# A helical minibinder against RlpA

The surface this binder covers is a patch of hydrophobic strand residues and neighbouring loops, edged by charged side chains. It belongs to the probable endolytic peptidoglycan transglycosylase RlpA from Desulfoplanes formicivorans, of which the sequence here may be one domain. All structures and outcomes are computed, with a model judging each interface in place of an experiment.

Target sequence: MVFGSCLACAKKSIEPDPVPPYKDSYSVYGKKYHPQDEAYGYRERGLASWTGKSAQGRMTASGEPYDYRALTCAHKTLPFDTILRVTNIANDRVVLVRVNDRGPFKHGKGRIIDLSWAAAKKLDMLDQGVTRVWVEALQ

Starting binder, 75 residues: SLEKRVRKLLNEAAKNGEPIAEAAEKVIKIIKEFKEKGGDRREIKRALIALYQRLSDEDPEILEEFLKRMLEIIR

The two are predicted to dock like this:
Amino acid sequence: MVFGSCLACAKKSIEPDPVPPYKDSYSVYGKKYHPQDEAYGYRERGLASWTGKSAQGRMTASGEPYDYRALTCAHKTLPFDTILRVTNIANDRVVLVRVNDRGPFKHGKGRIIDLSWAAAKKLDMLDQGVTRVWVEALQ
Amino acid sequence: SLEKRVRKLLNEAAKNGEPIAEAAEKVIKIIKEFKEKGGDRREIKRALIALYQRLSDEDPEILEEFLKRMLEIIR
Repeated sequence: MVFGSCLACAKKSIEPDPVPPYKDSYSVYGKKYHPQDEAYGYRERGLASWTGKSAQGRMTASGEPYDYRALTCAHKTLPFDTILRVTNIANDRVVLVRVNDRGPFKHGKGRIIDLSWAAAKKLDMLDQGVTRVWVEALQ
Repeated sequence: SLEKRVRKLLNEAAKNGEPIAEAAEKVIKIIKEFKEKGGDRREIKRALIALYQRLSDEDPEILEEFLKRMLEIIR
């Protein structure tokens, strides 16, 4: 299901929700999310997935088109343009990404961030599809 | 936008054969001046990620030389 807030590679059965306003609360799959005003001190461990090249050009929640070549990510609540340091726990590779989308919204538990293709490539995680990460806001 | 300005500078430096480290110094100076004049933090972050990505793609050793300075700008 492609959602109002998530344009990345999701193949969803319902018409996509409108792109949510930058800081307004929004709902996906019956769950309500409240975007944060700040990212200060954010540090979380969880699962990362990534968005494939086929989503190129689809509108993100921030209003930017998804660009698989850019170092960007989707996050459920962090402010757009937050810079995150993402560490792949399996291999200690690190990448910096900028939040420009909302998600991931799949029902699977533990997914905290959805990376662009380029970011996932820098983490050497493309073959795995999903990996454990530390995510830390740098501001 | 600041990001567009930064990308243009980096592209022109590559076209003219300018060493990437020299181009990165110019970019850092431009971003710091923008910040000092009260420029929008979102634009600063977008510009820094553009520089970060270019250095990471073209010369990871140079990236290591600039990374601390880049991160200090967004603090």

At the start, the binder's third helix lays Ile49 and Tyr52 across the target's Ile83, Leu96 and Leu71. Binder Arg42, Lys45 and Arg46 gather near target Asp81, while binder Asp57, in the following loop, pairs with target Lys122. The fourth helix reaches target Leu138. Mutations always refer to the binder, and each design is built on and compared with the best so far, the baseline.

## 1. Lys45Arg + Ser56Tyr

This pair comes out ahead of the starting design in the prediction. In the third helix, Lys45 touches target Asp81 and Ile83 and hydrogen-bonds to the Gln139 backbone; arginine keeps only Ile83. Position 56 trades serine's hydrogen bond to target Lys122 for tyrosine packing against that residue, and binder Ile49 gains target Val97.

An aromatic ring suits the long hydrocarbon stem of a lysine, which may help, but neither mutation can be credited alone. Both enter the baseline.

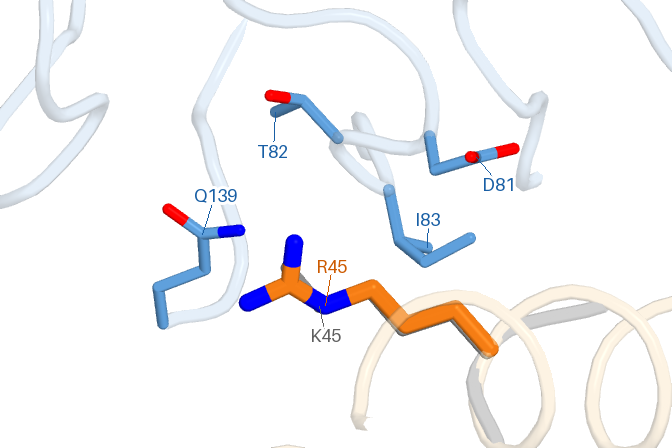
Lys45Arg near target Asp81, Ile83 and Gln139, with the old side chain gray, the new one orange and target residues blue. The close-ups each come from a single predicted structure, whose polar contacts are dashed; a bond that most other predictions lack is treated as absent in the text.

## 2. Tyr52Ile + Gln53Tyr

The prediction puts this design far behind the baseline. Tyr52 lies against target Leu71, Val95 and Leu96 and hydrogen-bonds to the Leu96 backbone, while Gln53 bonds to the target's Arg69 backbone. With both replaced, the model cannot place the binder reliably. Isoleucine has no polar group and tyrosine is much bulkier than glutamine, so either change could be responsible.

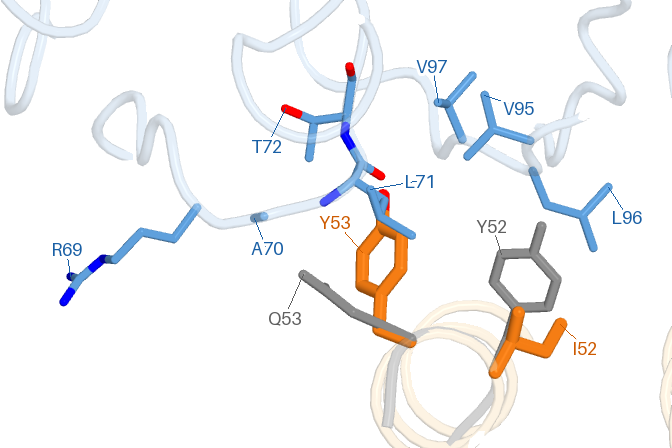
Tyr52Ile and Gln53Tyr laid onto the earlier pose, near target Arg69, Leu71 and Leu96.

## 3. Arg46Lys + Ile49Thr

These two mutations also fall far behind in the prediction. Arg46 forms a salt bridge with target Asp81, whereas lysine only touches target Arg98. Ile49 rests on target Ile83, Leu96 and Val97, but the smaller, more polar threonine merely grazes Ile83 and Arg98.

Binder Arg42 leaves target Tyr22 and gains salt bridges to Glu64 and Asp81. These apparently cannot make up for the lost contacts.

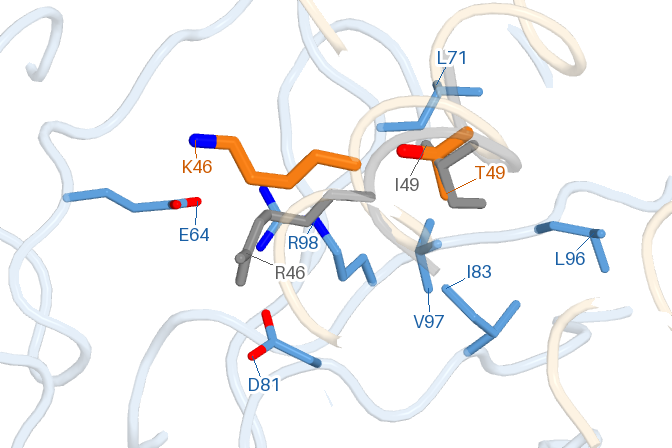
Arg46Lys and Ile49Thr among target Asp81, Ile83, Leu96 and Arg98.

## 4. Arg45Leu + Tyr52Met

Here the predicted result is far behind the baseline, with no dependable binding arrangement. Leucine could in principle take over Arg45's contact with target Ile83, though it removes a positive charge. Methionine is hydrophobic but cannot reproduce Tyr52's hydrogen bond to the target's Leu96 backbone. Position 52 is a suspect, but the pair does not isolate it.

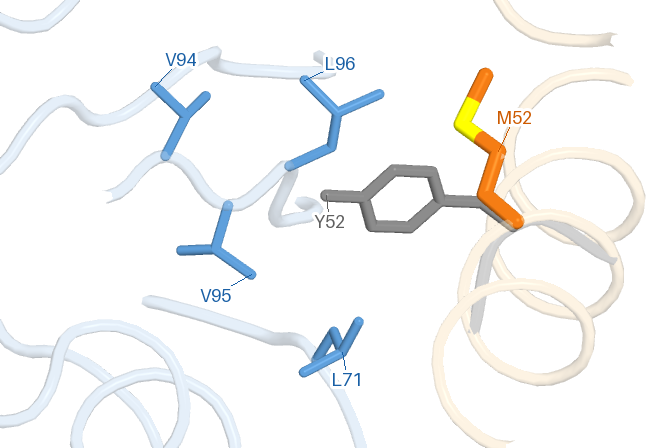
Tyr52Met laid onto the earlier pose, beside target Leu71, Val95 and Leu96.

## 5. Gln53Asn

Shortening this side chain by one carbon comes out ahead in the prediction. Asparagine keeps glutamine's hydrogen bond to the target's Arg69 backbone and its contact with target Leu71.

The differences lie elsewhere. Binder Tyr56 gains a hydrogen bond to the target's Val94 backbone and a contact with Val95, and binder Met70 reaches target Ile83. Meanwhile, binder Arg42 loses its bond to target Tyr22, and binder Ile49 loses target Val97. The shorter amide may let the helix settle differently against the strand. Asn53 joins the baseline.

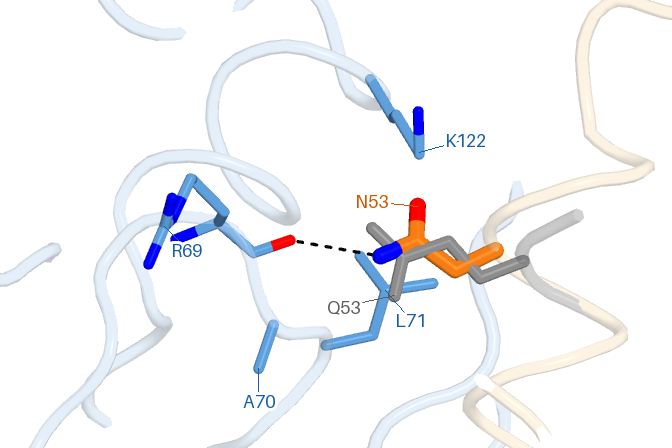
Gln53Asn beside target Arg69, Ala70 and Leu71.

## 6. Arg42Lys + Asn53Gln

This combination lands behind the baseline in the prediction. Lysine at 42 still touches target Asp81 but lacks arginine's salt bridge. Glutamine at 53 keeps the bond to the target's Arg69 backbone, yet binder Tyr56 loses target Val95, and binder Met70 loses target Ile83 and Leu96. This partly reverses the gains of design 5, although the missing salt bridge may contribute too.

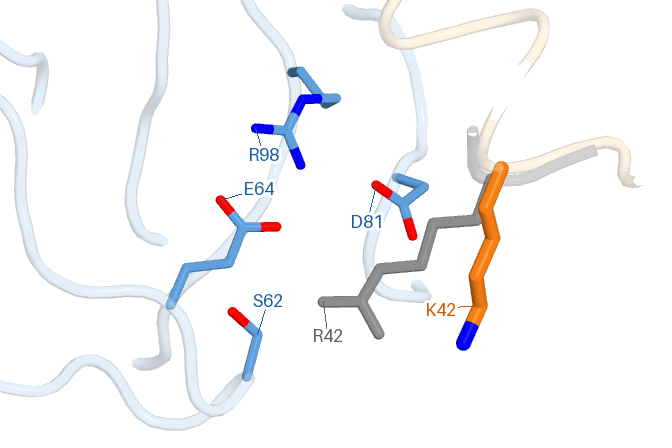
Arg42Lys near target Glu64, Asp81 and Arg98.

## 7. Tyr52Phe

Removing a single hydroxyl leaves the design far behind in the prediction, and the model no longer settles on a complex. Phenylalanine retains the ring that meets target Leu71 and Leu96, but it cannot hydrogen-bond to the Leu96 backbone. That bond therefore looks essential, which would also fit the results with isoleucine and methionine here.

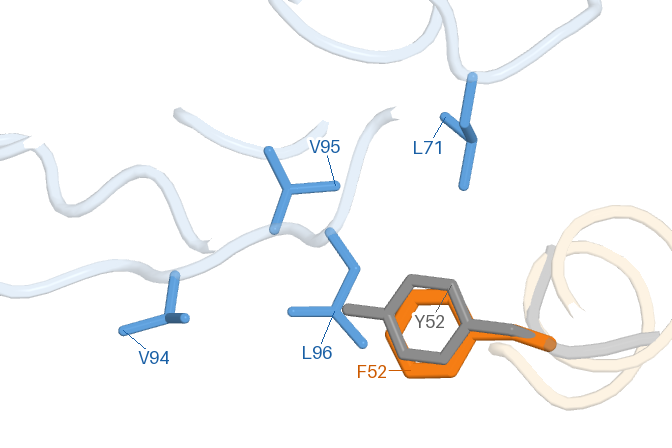
Tyr52Phe laid onto the earlier pose, near target Leu71, Val94, Val95 and Leu96.

## 8. Leu71Tyr

This mutation comes out about level with the baseline in the prediction. The binder's own Leu71, in the fourth helix, touches target Leu138, whereas tyrosine makes no persistent contact with the target. The leucine contact seems to matter little. The baseline keeps leucine.

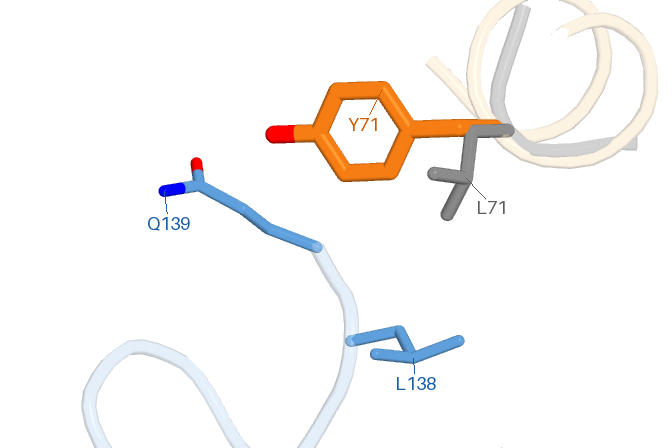
Binder Leu71Tyr near target Leu138 and Gln139.

## 9. Ile74His

Histidine at 74 moves the design ahead in the prediction. At this fourth-helix position, isoleucine touches target Ile83 and Gln139, while histidine touches Ile83 and Leu138. Binder Ile49 regains target Val97, and binder Met70 loses target Ile83 and Leu96.

A flat, partly polar ring may suit the rim of the hydrophobic patch, but the contacts do not clearly explain the gain. His74 is carried forward.

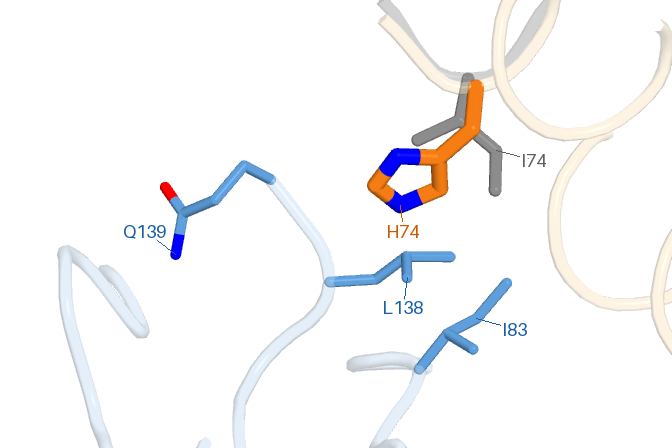
Ile74His beside target Ile83, Leu138 and Gln139.

## 10. Ile49Tyr + Tyr52Met

In the prediction, this pair trails far behind and yields no trustworthy placement. Ile49 sits among target Leu71, Ile83, Leu96, Val97 and Arg98, where tyrosine may be too large. Methionine again removes Tyr52's bond to the target's Leu96 backbone, a loss that could be enough by itself.

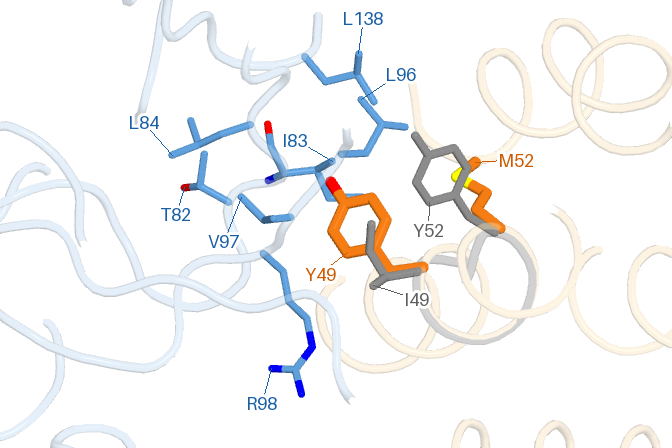
Ile49Tyr and Tyr52Met laid onto the earlier pose, near target Ile83, Leu96, Val97 and Arg98.

## 11. Arg42Leu + Arg46Glu

Replacing both arginines puts the design far behind in the prediction, with its position on the target uncertain. Each arginine forms a salt bridge with target Asp81. Glutamate at 46 might have paired with target Arg98, which lies close to Arg46 despite their like charges. However, it also brings negative charge toward Asp81, and leucine at 42 offers no compensation. Satisfying Asp81 appears to matter more.

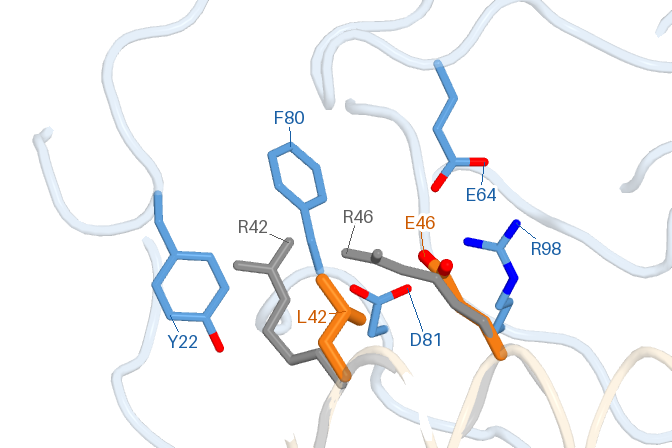
Arg42Leu and Arg46Glu laid onto the earlier pose, near target Glu64, Asp81 and Arg98.

## 12. Arg42Asp + Tyr56Lys

This design finishes far behind in the prediction and has no well-defined docking. Aspartate replaces Arg42's salt bridge to target Asp81 with likely repulsion. Lysine removes the Tyr56 ring, which touches target Val95 and Lys122, along with its hydroxyl bond to the Val94 backbone, and puts positive charge near Lys122. Either charge mismatch could explain the result.

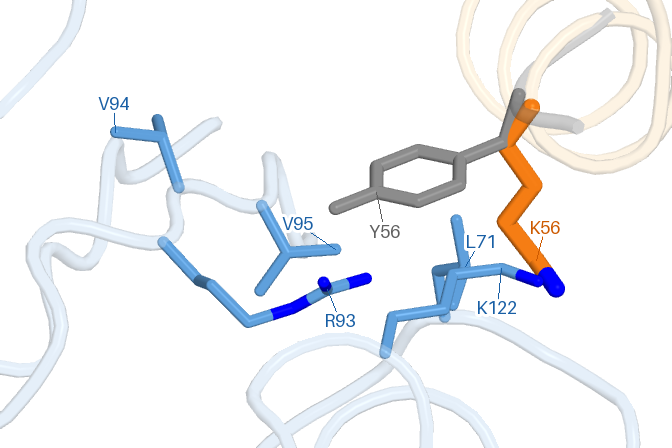
Tyr56Lys laid onto the earlier pose, near target Val94, Val95 and Lys122.

## 13. Arg45Met + Ile49Tyr

The predicted outcome is again far behind, though a complex does form. Methionine at 45 keeps target Ile83 but exchanges Asp81 for Gln139. Tyrosine at 49 gains a hydrogen bond to the target's Leu71 backbone and loses Leu96.

Binder Arg42 no longer lies against target Asp81, and binder Arg46 leaves target Arg98. New contacts appear, including binder Leu67 with target Leu96. The larger ring may displace the helix, but the lost charge at 45 could also matter.

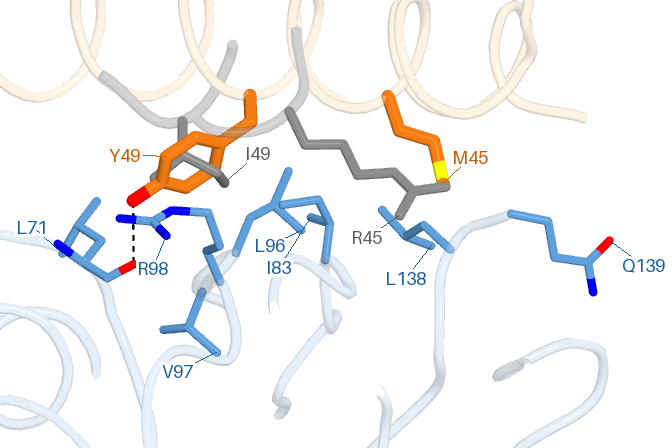
Arg45Met and Ile49Tyr among target Leu71, Ile83, Arg98 and Gln139.

## 14. Asn53Thr

Threonine drops the design far behind in the prediction, leaving the binding mode unresolved. Asn53 touches target Leu71 and hydrogen-bonds to the Arg69 backbone. Threonine is polar too, but its hydroxyl may not reach that far, and its branching near the backbone suits helices poorly.

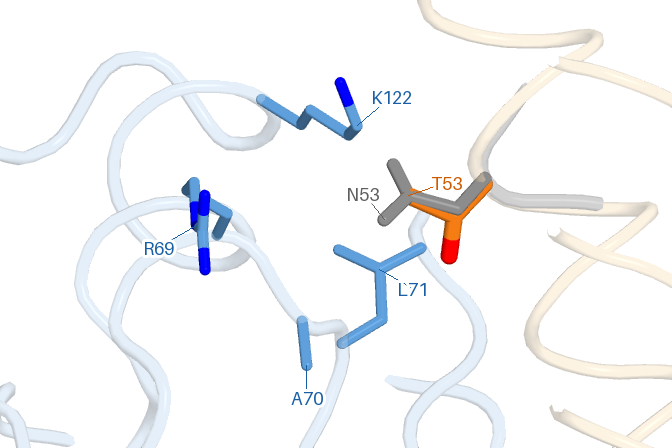
Asn53Thr laid onto the earlier pose, near target Arg69, Ala70 and Leu71.

## 15. Asn53Leu

With leucine, the prediction is likewise far behind, and no convincing complex emerges. Leucine resembles asparagine in size and could contact target Leu71, but its side chain cannot hydrogen-bond to the target's Arg69 backbone. Shape alone seems insufficient here.

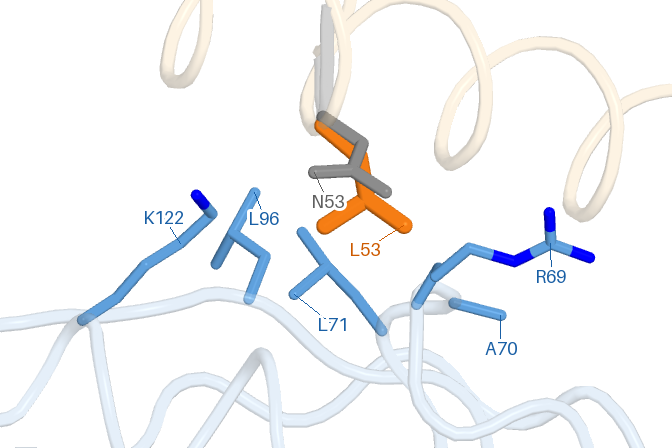
Asn53Leu laid onto the earlier pose, near target Arg69, Leu71 and Leu96.

## 16. Asn53Gln

Restoring glutamine comes out far behind in the prediction, without a reliable placement. Earlier designs with glutamine do dock and make the same bond as asparagine to the target's Arg69 backbone, so the contacts do not explain a loss this large. The direction agrees with designs 5 and 6, but the size may depend on the rest of the binder, which now includes His74.

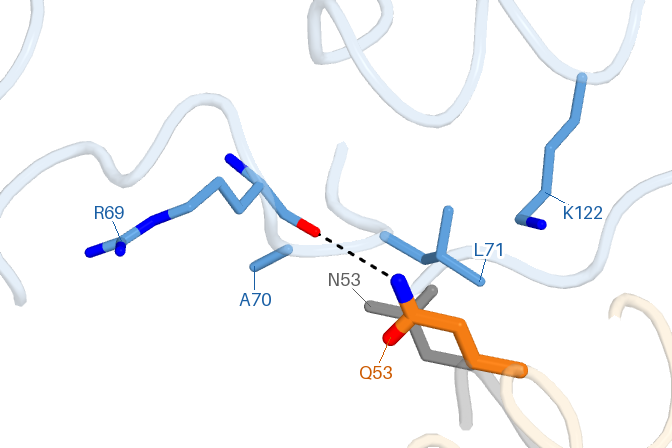
Asn53Gln near target Arg69, Ala70, Leu71 and Lys122.

## The resulting binder

The best overall is design 9, carrying Lys45Arg + Gln53Asn + Ser56Tyr + Ile74His. It comes out far ahead of the start in the prediction, and its interface is modelled with confidence.

Final sequence: SLEKRVRKLLNEAAKNGEPIAEAAEKVIKIIKEFKEKGGDRREIRRALIALYNRLYDEDPEILEEFLKRMLEIHR

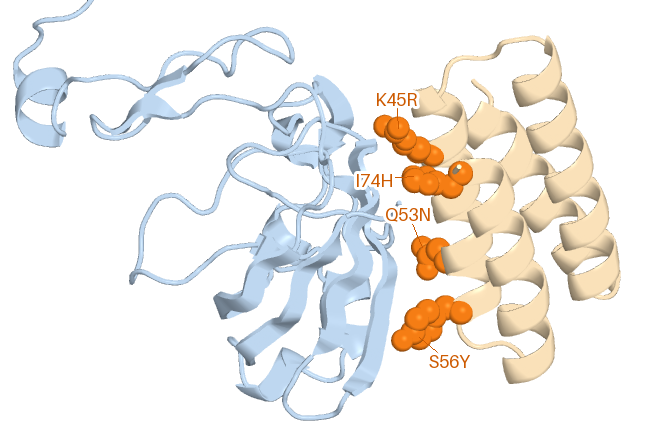
The final complex, with the target pale blue, the binder pale orange and the side chains that differ from the start as orange spheres.

## What this target wants

The predictions favor a helix that combines hydrophobic packing with hydrogen bonds to the target's backbone. The clearest requirements are binder Tyr52, with its hydroxyl for target Leu96, and binder Asn53, a short amide for target Arg69. Avoid phenylalanine at 52, and threonine, leucine or glutamine at 53.

Evidence from paired mutations is less specific. It favors isoleucine at binder position 49 over threonine or tyrosine, arginines at 42, 45 and 46 around target Asp81, and tyrosine at 56 against target Val95 and Lys122. Avoid acidic residues facing Asp81 and positive charge facing Lys122, where binder Asp57, never varied, keeps its salt bridge.

At the rim, histidine is favored over isoleucine at binder position 74, beside target Ile83 and Leu138, while binder position 71 accepts either leucine or tyrosine.